Client: How does my starting antibody Fv sit on its target, an archaeal DUF4145 domain-containing protein?

Target: MISEREKVQIFLMEIQDIDDQINKQEHMRALRGMRALIEGLCKEICRINGFKIPENPKIPNLSGTLISNKIIDGHMKSWFDAFYSIANEAAHNVDSGNIIDPRPEMRNGVFNTTIEIGNLLILQLITKI

Starting design: VH: EVQLLESGGGLVQPGGSLRLSCAASGFTFGYYTMSWVRQAPGKGLEWVSAILRFDDDIYYADSVKGRFTISRDNSKNTLYLQMNSLRDEDTAVYYCAKIRGYYDDSEIADWGQGTLVTVSS VL: DIQMTQSPSSLSASVGDRVTITCQASQDIDGYLNWYQQRPGKAPKLLIFEAFMLQTGVPSRFSGSGSGTDFTFTISSLQPEDIATYYCQQDYSARQTFGQGTKLEIK

Backbone model:
Amino acid sequence: MISEREKVQIFLMEIQDIDDQINKQEHMRALRGMRALIEGLCKEICRINGFKIPENPKIPNLSGTLISNKIIDGHMKSWFDAFYSIANEAAHNVDSGNIIDPRPEMRNGVFNTTIEIGNLLILQLITKI
Amino acid sequence: EVQLLESGGGLVQPGGSLRLSCAASGFTFGYYTMSWVRQAPGKGLEWVSAILRFDDDIYYADSVKGRFTISRDNSKNTLYLQMNSLRDEDTAVYYCAKIRGYYDDSEIADWGQGTLVTVSS
Amino acid sequence: DIQMTQSPSSLSASVGDRVTITCQASQDIDGYLNWYQQRPGKAPKLLIFEAFMLQTGVPSRFSGSGSGTDFTFTISSLQPEDIATYYCQQDYSARQTFGQGTKLEIK
Repeated sequence: MISEREKVQIFLMEIQDIDDQINKQEHMRALRGMRALIEGLCKEICRINGFKIPENPKIPNLSGTLISNKIIDGHMKSWFDAFYSIANEAAHNVDSGNIIDPRPEMRNGVFNTTIEIGNLLILQLITKI
Repeated sequence: EVQLLESGGGLVQPGGSLRLSCAASGFTFGYYTMSWVRQAPGKGLEWVSAILRFDDDIYYADSVKGRFTISRDNSKNTLYLQMNSLRDEDTAVYYCAKIRGYYDDSEIADWGQGTLVTVSS
Repeated sequence: DIQMTQSPSSLSASVGDRVTITCQASQDIDGYLNWYQQRPGKAPKLLIFEAFMLQTGVPSRFSGSGSGTDFTFTISSLQPEDIATYYCQQDYSARQTFGQGTKLEIK
């Protein structure tokens, strides 16, 4: 059985791995990692607070639960929805030769903001422990 | 290298019970969703049950709900499927599967070799 | 549960042919669709994940496309070793359902 503190250490390691992928310009791998990280963190926040986890536990449904329970505000909900769209669109662009957004500035902004949100969600877990 | 090895299959009468085991190695076992998938002779793949990453949640196909119980022992790196009230339609090869995790794009999406369960009167 | 419907159920083609298999989900699953190959007597093997991402070590003649409810799997030039049954599977839901399978044979 993995303790709540061990889960937090694992999430912190995953953030570091994503940051390393960004530094190595492995952008698709980083996007997929960020999506999985946010989904995992939202799900653990729901579990530790006793909220019902949606049967389709993807970011839009998970963030809907979190905003309804006032864990996140409307700005963070909007970011989750935008990020989910970007991450899924990047997966579609493999056929066209595109990886993600063609503008590197927009991509870097998405990466930095998503990492900060990941850190904020980890703080939510830590304060509840 | 990821290895998954199923065992515990065999011949059983309708209404009987069996417990399947899947010994796992080569990855951090409790960090991944694990599933049981079965295949009746000459038929397609049917998802049976899953236990999510960190043992957070457990799901069953409607055809087995209430009769089968998935569990795992992370200290022994072993996944289990307890099958009770077995029926003729449960006859199948049962595969243990490591399903792609949210973070880890495993170079190996791994399935065991399968273990045959035969339910026959 | 999310129903996955494959078409055709069986297919016969010649070496070098382009082969196309389709998969339809009963609801929108975004791009959370995987394709598996199962050779006779063997366990399934993942070929494609998230609709079109090629698994490491899988030949480039395999490809996938689609999103939402309609997905396509393509072999650009059929090889003799591609004889197998192919399955789609959604992992949008934790209840990870499979299509019925498409058996591929060489003429």

Consultant: Every structure and outcome here is a computed prediction, with no assay behind it. Numbering is sequential along each chain; binder residues carry HC (heavy chain) or LC (light chain), and the rest are the target's.

HC Tyr31 and HC Phe54 cover a hydrophobic patch around Ile2 and Ile10. Nearby, HC Arg53 pairs with Glu14, and HC Asp56 with Lys7 and Arg47. CDR-H3 lies against the helical surface around Asp17, Gly33 and Ala36. LC Glu50 forms salt bridges with Arg32 and Arg35, while CDR-L3 meets the loop carrying Asn56 and Lys58.

Client: What does LC Tyr92Phe do?

Consultant: Predicted affinity is essentially unchanged. Either ring in this CDR-L3 position rests against Asn56 and Lys58, so the hydroxyl seems dispensable. LC Phe52 picks up contact with Met28, but the starting design remains the current lead.

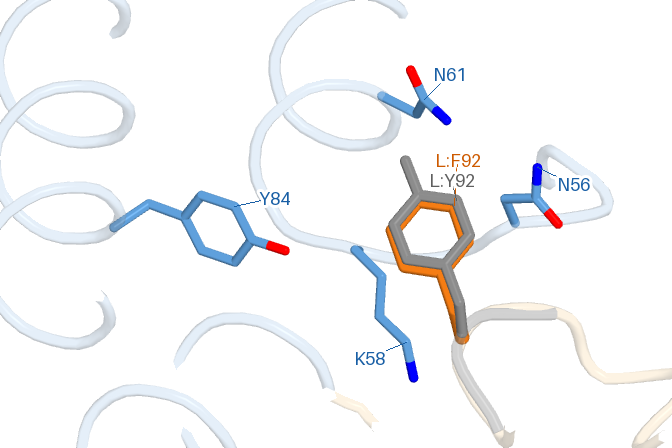
LC Tyr92Phe near target Asn56, Lys58, Asn61 and Tyr84, with the old side chain gray, the new one orange and target residues blue. Dashes in these pictures mark polar contacts in a single prediction; the discussion ignores those that don't recur across predictions.

Client: And LC Asp30Gly, in CDR-L1?

Consultant: The predicted effect is neutral. Aspartate lies against Tyr84 and hydrogen-bonds to it, whereas glycine only grazes His92. A new hydrogen bond from LC Tyr32 to Glu39 may offset the loss. The current lead stays.

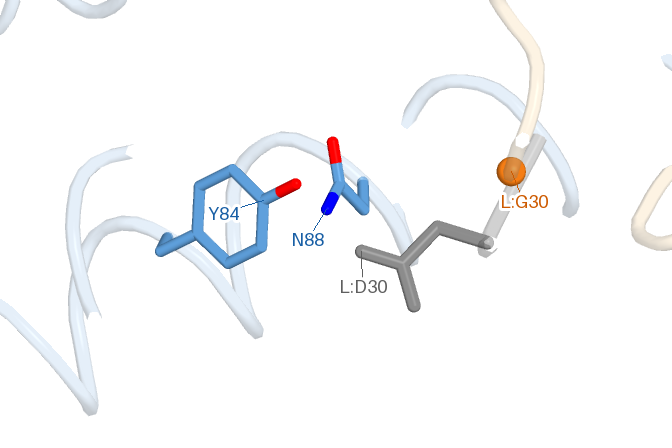
LC Asp30Gly with target Tyr84 and Asn88.

Client: How does HC Gly30Ser fare?

Consultant: It leaves predicted affinity about level and is not kept. Both residues merely brush Ile2 from CDR-H1, and neighboring HC Tyr31 loses its packing on that isoleucine.

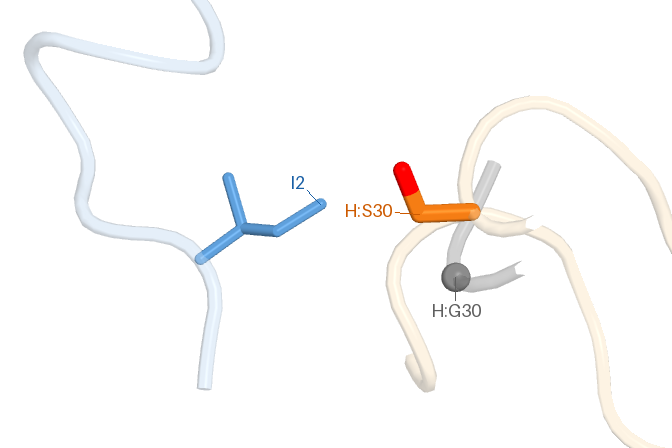
HC Gly30Ser beside target Ile2.

Client: What about LC Ser93Gly?

Consultant: Predicted affinity holds steady, as does the current lead. The serine's hydrogen bond to Asn56 gives way to faint contact with Glu55 and Asn56. That bond may be worth little because water can satisfy the same groups.

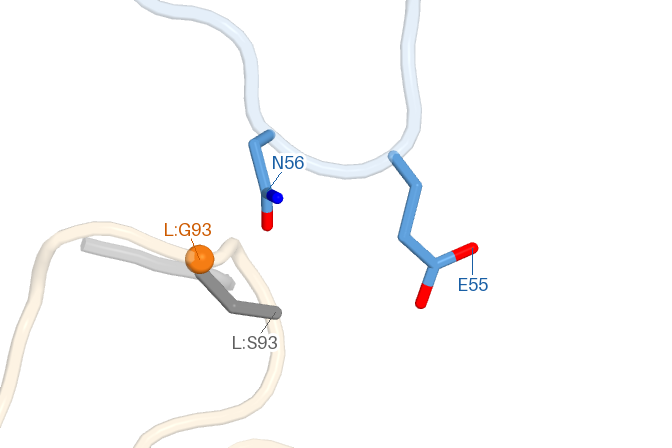
LC Ser93Gly with target Glu55 and Asn56.

Client: Suppose the replacement is HC Tyr31Ser.

Consultant: There is no appreciable predicted effect. Tyrosine covers Ile2 and Ile10, which serine hardly reaches, so this ring appears to be a minor part of the hydrophobic contact. The current lead keeps its tyrosine.

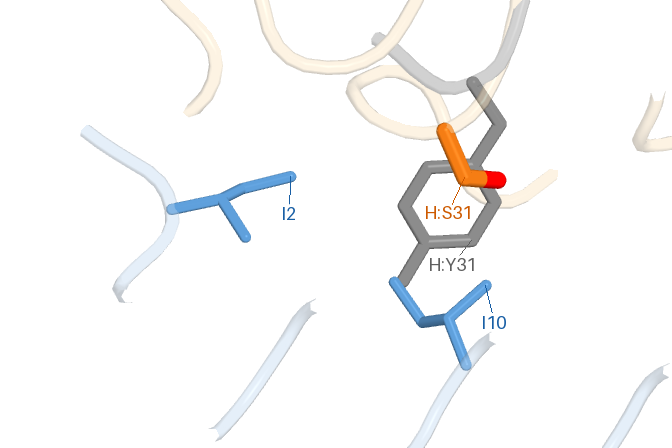
HC Tyr31Ser with target Ile2 and Ile10.

Client: What happens with LC Asp30Trp?

Consultant: Predicted affinity decreases, and the candidate is dropped. Tryptophan presses against Tyr84 and Asn88 but lacks the hydrogen bond to Tyr84. Elsewhere, HC Asp57 gains a salt bridge with Lys43 and HC Tyr103 leaves Gly33. Since glycine loses the same bond harmlessly, the likelier problem is bulk shifting the fit.

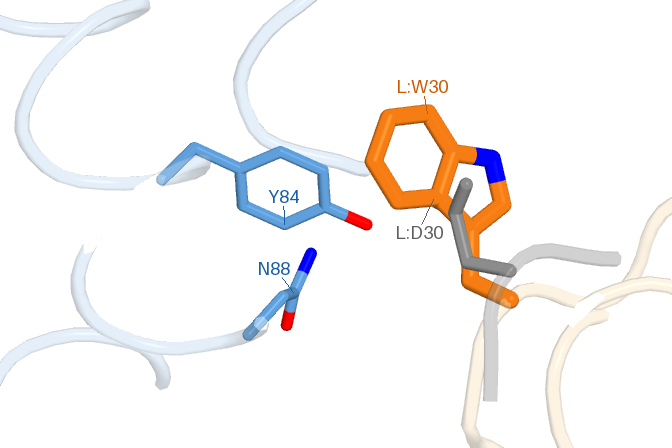
LC Asp30Trp with target Tyr84 and Asn88.

Client: And LC Asp30Glu?

Consultant: The predicted effect is positive, making this the current lead. Glutamate packs and hydrogen-bonds with Tyr84 just as aspartate does, so the contacts alone do not explain the gain. Its extra methylene may let the carboxylate settle more comfortably.

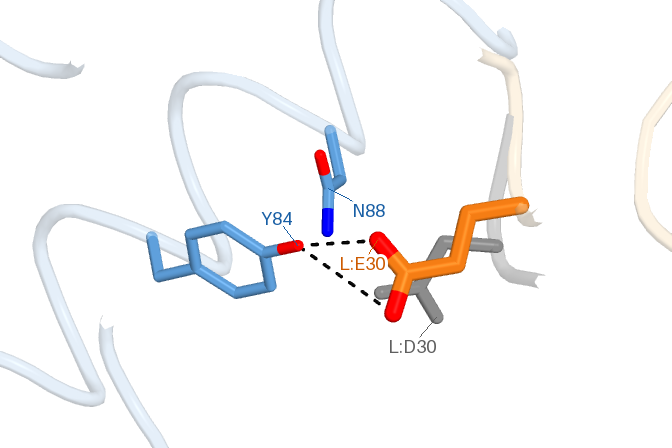
LC Asp30Glu with target Tyr84 and Asn88.

Client: With that in place, what does LC Tyr32Asp do?

Consultant: It decreases predicted affinity, so the tyrosine stays. This CDR-L1 ring lies against Arg35 and Lys58. Aspartate trades that for a salt bridge with Lys58, and LC Ser67 gains a hydrogen bond to His92. Broad contact with those long basic side chains seems worth more here than a charge pair.

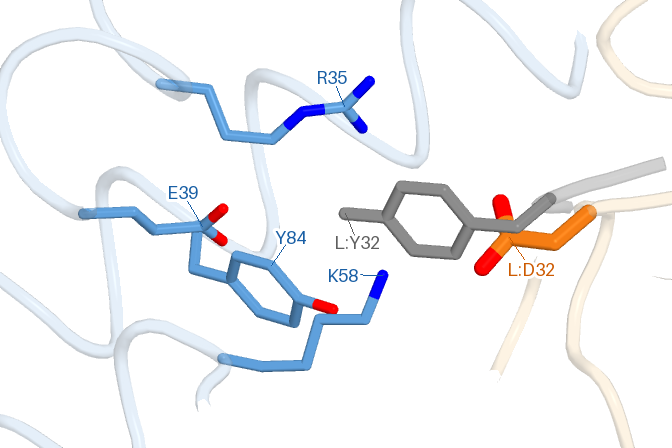
LC Tyr32Asp among target Arg35, Glu39, Lys58 and Tyr84.

Client: How about HC Tyr103Pro/LC Tyr92Phe?

Consultant: Predicted affinity increases, and both replacements join the current lead. In CDR-H3, HC Tyr103 contacts Glu14 and Gly33 and hydrogen-bonds to Asp17; proline instead makes a backbone-to-backbone hydrogen bond with Gly33. HC Tyr102 takes over, lying against Asp17 and bonding to the backbone of Glu14, while HC Phe54 gains contact with Glu44. LC Phe92 retains Asn56 and Lys58.

The LC replacement is neutral alone, which suggests a role for proline in reshaping the loop, though no candidate isolates it.

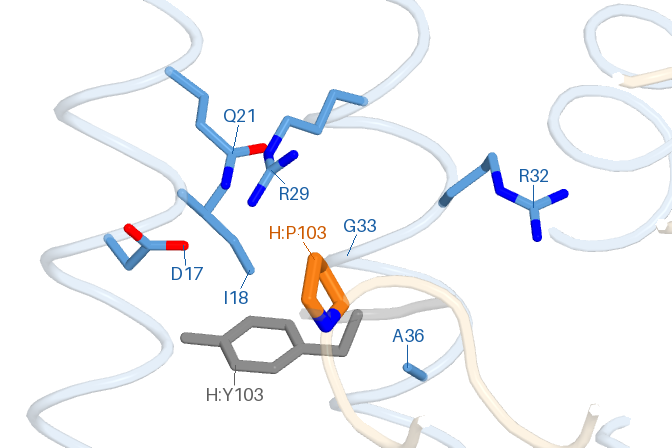
HC Tyr103Pro with target Asp17, Ile18, Gln21, Arg29, Arg32, Gly33 and Ala36.

Client: Further along that loop, what of HC Ser106Tyr?

Consultant: The predicted effect is negative, and serine is retained. It only skims Lys58, and tyrosine does no more with Arg32. Meanwhile HC Tyr102 loses a hydrogen bond to Asp17 and HC Phe54 leaves Glu44. The larger side chain may disturb the loop while offering little contact of its own.

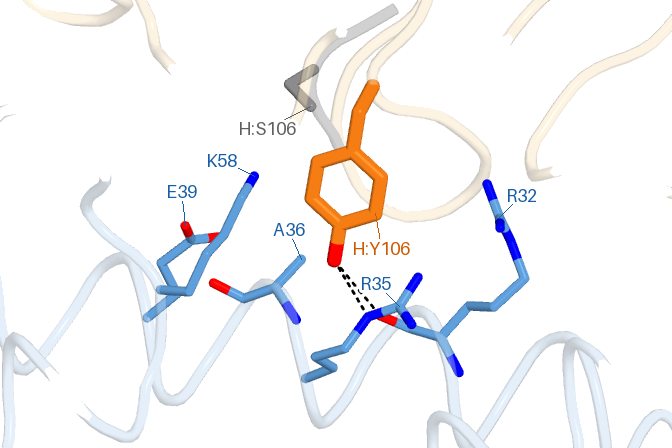
HC Ser106Tyr with target Arg32, Arg35, Ala36, Glu39 and Lys58.

Client: What comes of LC Glu30Leu/LC Glu50Tyr?

Consultant: Predicted affinity decreases sharply, and the pair is discarded. In the current lead, LC Glu30 hydrogen-bonds to Tyr84 and Asn88, while LC Glu50 in CDR-L2 pairs with Arg32 and Arg35 and touches Ala91. The candidate's placement on the target is too uncertain to describe new contacts. Losing both carboxylates is a plausible cause, but this result cannot separate their roles.

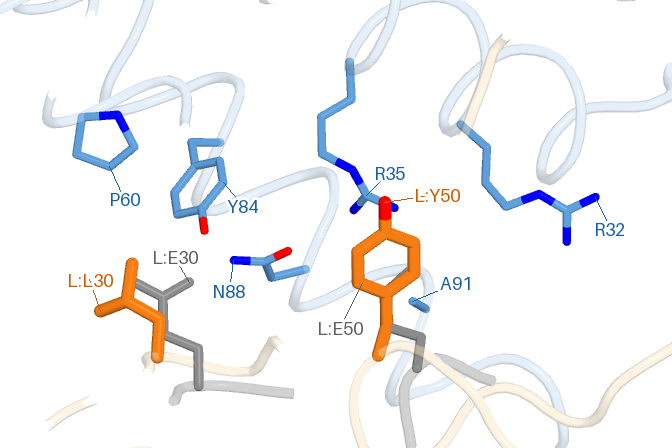
LC Glu30Leu/LC Glu50Tyr with target Arg32, Arg35, Pro60, Tyr84, Asn88 and Ala91.

Client: And LC Phe49Asp/LC Asp91Glu?

Consultant: Together they have a negative predicted effect, so neither is carried forward. Framework position LC 49 exchanges ring packing on Arg32 for a salt bridge, while LC 91 keeps its backbone hydrogen bond to Lys58. HC Tyr102 loses its bond to Asp17 and its contact with Ile18. Another acid beside LC Glu50 may crowd like charges, but either replacement could be responsible.

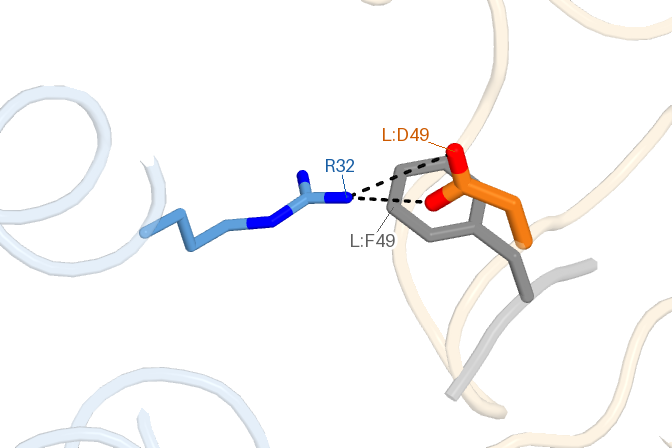
LC Phe49Asp beside target Arg32.

Client: In CDR-H2, how does HC Phe54Arg/HC Asp56Tyr do?

Consultant: There is a large decrease in predicted affinity, and the current lead stands. Phenylalanine nestles among Ile2, Lys7, Ile10, Phe11 and Glu44; arginine keeps only Phe11 and adds a salt bridge with Glu14. Tyrosine leans on Lys7 but forfeits the aspartate's salt bridges to Lys7 and Arg47. HC Tyr31 also leaves Ile2, and HC Tyr102 loses its bond to Asp17. Uncovering the hydrophobic patch and breaking the charge pairs could both contribute.

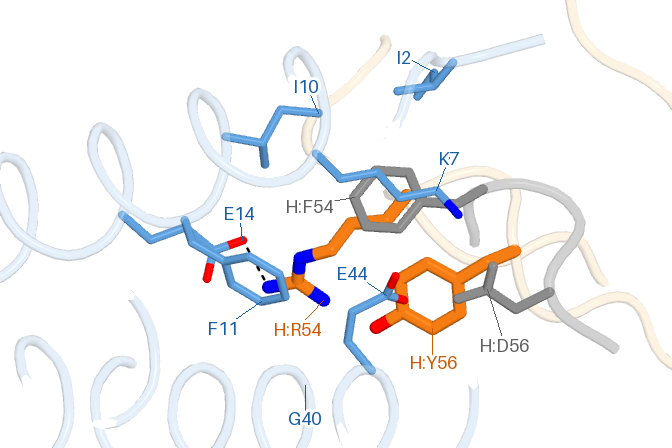
HC Phe54Arg/HC Asp56Tyr with target Ile2, Lys7, Ile10, Phe11, Glu14, Gly40 and Glu44.

Client: What about LC Glu50Asp?

Consultant: Predicted affinity decreases, so glutamate stays. Aspartate still pairs with both Arg32 and Arg35 and lies against Arg32, but no longer reaches Ala91. Charge alone appears insufficient, and the longer side chain probably positions it better.

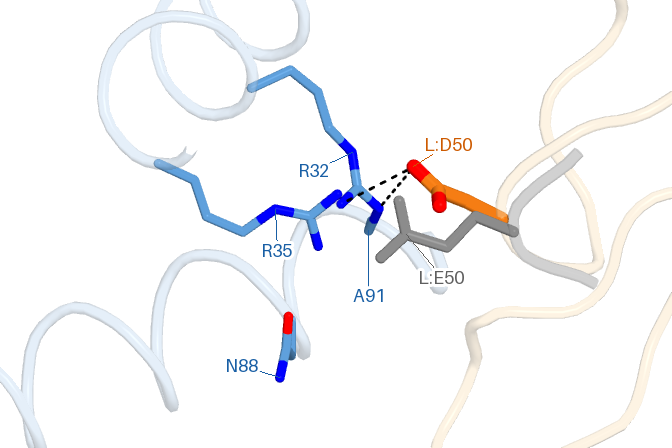
LC Glu50Asp with target Arg32, Arg35, Asn88 and Ala91.

Client: And LC Glu50Tyr by itself?

Consultant: Its predicted effect is strongly negative, and it is set aside. Tyrosine keeps the Ala91 contact and hydrogen-bonds to Asn88, but both arginine salt bridges disappear. Taken with the aspartate result, this suggests that charge matters most here and length comes second. This replacement could also account for the decrease in combination with LC Glu30Leu.

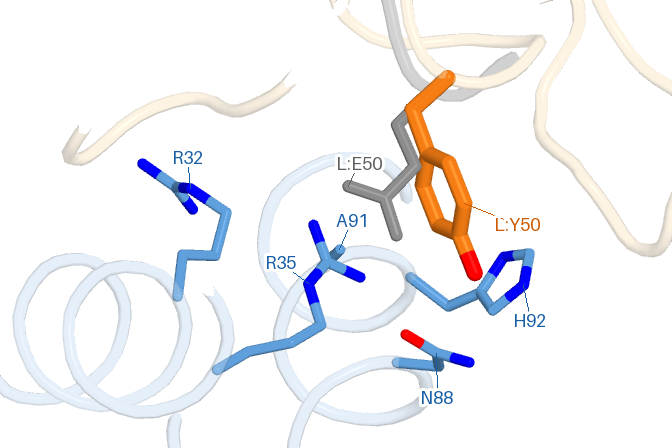
LC Glu50Tyr with target Arg32, Arg35, Asn88, Ala91 and His92.

Client: What does HC Asp104Tyr do?

Consultant: It increases predicted affinity and enters the current lead. This CDR-H3 aspartate holds Arg32 through a salt bridge and a backbone hydrogen bond; tyrosine lays its ring against the arginine instead. LC Phe49 loses contact with Arg32, and HC Asp105 gains a salt bridge with Lys58. With LC Glu50 already supplying a countercharge, Arg32 may be better served by an aromatic partner than by a second acid.

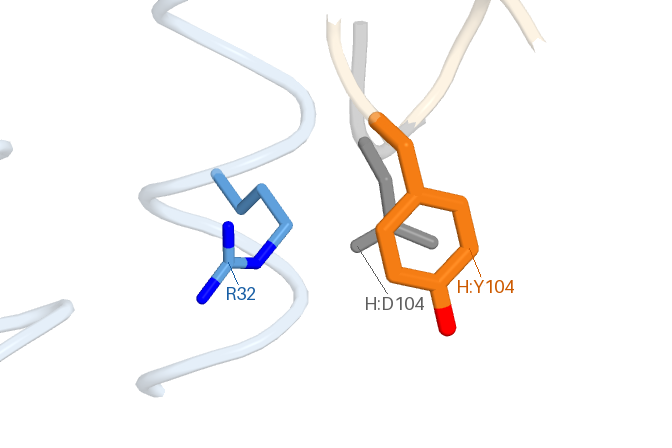
HC Asp104Tyr beside target Arg32.

Client: Which design is best overall?

Consultant: The one carrying HC Tyr103Pro/HC Asp104Tyr/LC Asp30Glu/LC Tyr92Phe. Its predicted affinity increases greatly over the start, and its interface is modelled with confidence.

Final design: VH: EVQLLESGGGLVQPGGSLRLSCAASGFTFGYYTMSWVRQAPGKGLEWVSAILRFDDDIYYADSVKGRFTISRDNSKNTLYLQMNSLRDEDTAVYYCAKIRGYPYDSEIADWGQGTLVTVSS VL: DIQMTQSPSSLSASVGDRVTITCQASQDIEGYLNWYQQRPGKAPKLLIFEAFMLQTGVPSRFSGSGSGTDFTFTISSLQPEDIATYYCQQDFSARQTFGQGTKLEIK

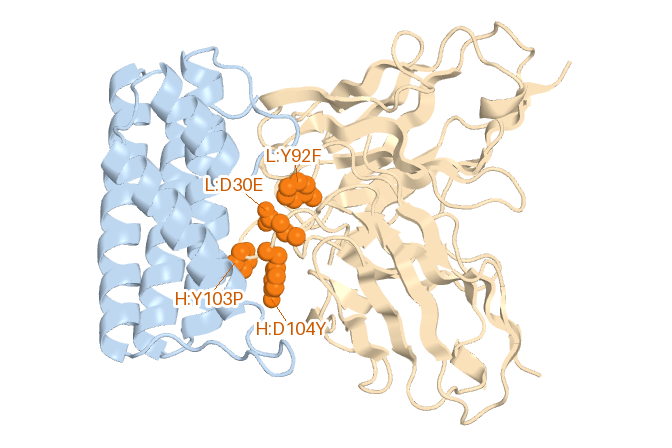
The whole final complex, with the target pale blue, the binder pale orange and side chains that differ from the start as orange spheres.

Client: So what does this target want from a binder?

Consultant: The predictions favor a mix of well-placed acids and aromatic rings. The clearest preference is glutamate at LC 50, facing Arg32 and Arg35. Glutamate also suits LC 30, against Tyr84, and tyrosine is favored over aspartate at LC 32 and HC 104, beside Lys58 and Arg32 respectively.

In CDR-H3, the favored arrangement has proline at HC 103, against Arg29, with HC Tyr102 spanning Glu14, Asp17, Ile18, Gly33 and Ala36. In CDR-H2, the predictions support keeping HC Phe54 on the hydrophobic patch and HC Asp56 by Lys7 and Arg47, although the evidence covers them only as a pair. HC 30, HC 31, LC 92 and LC 93 tolerate the replacements tried.

The predictions argue against shortening or neutralizing LC Glu50, placing bulky rings at LC 30 or HC 106, and assuming that a new salt bridge will repay the loss of aromatic packing.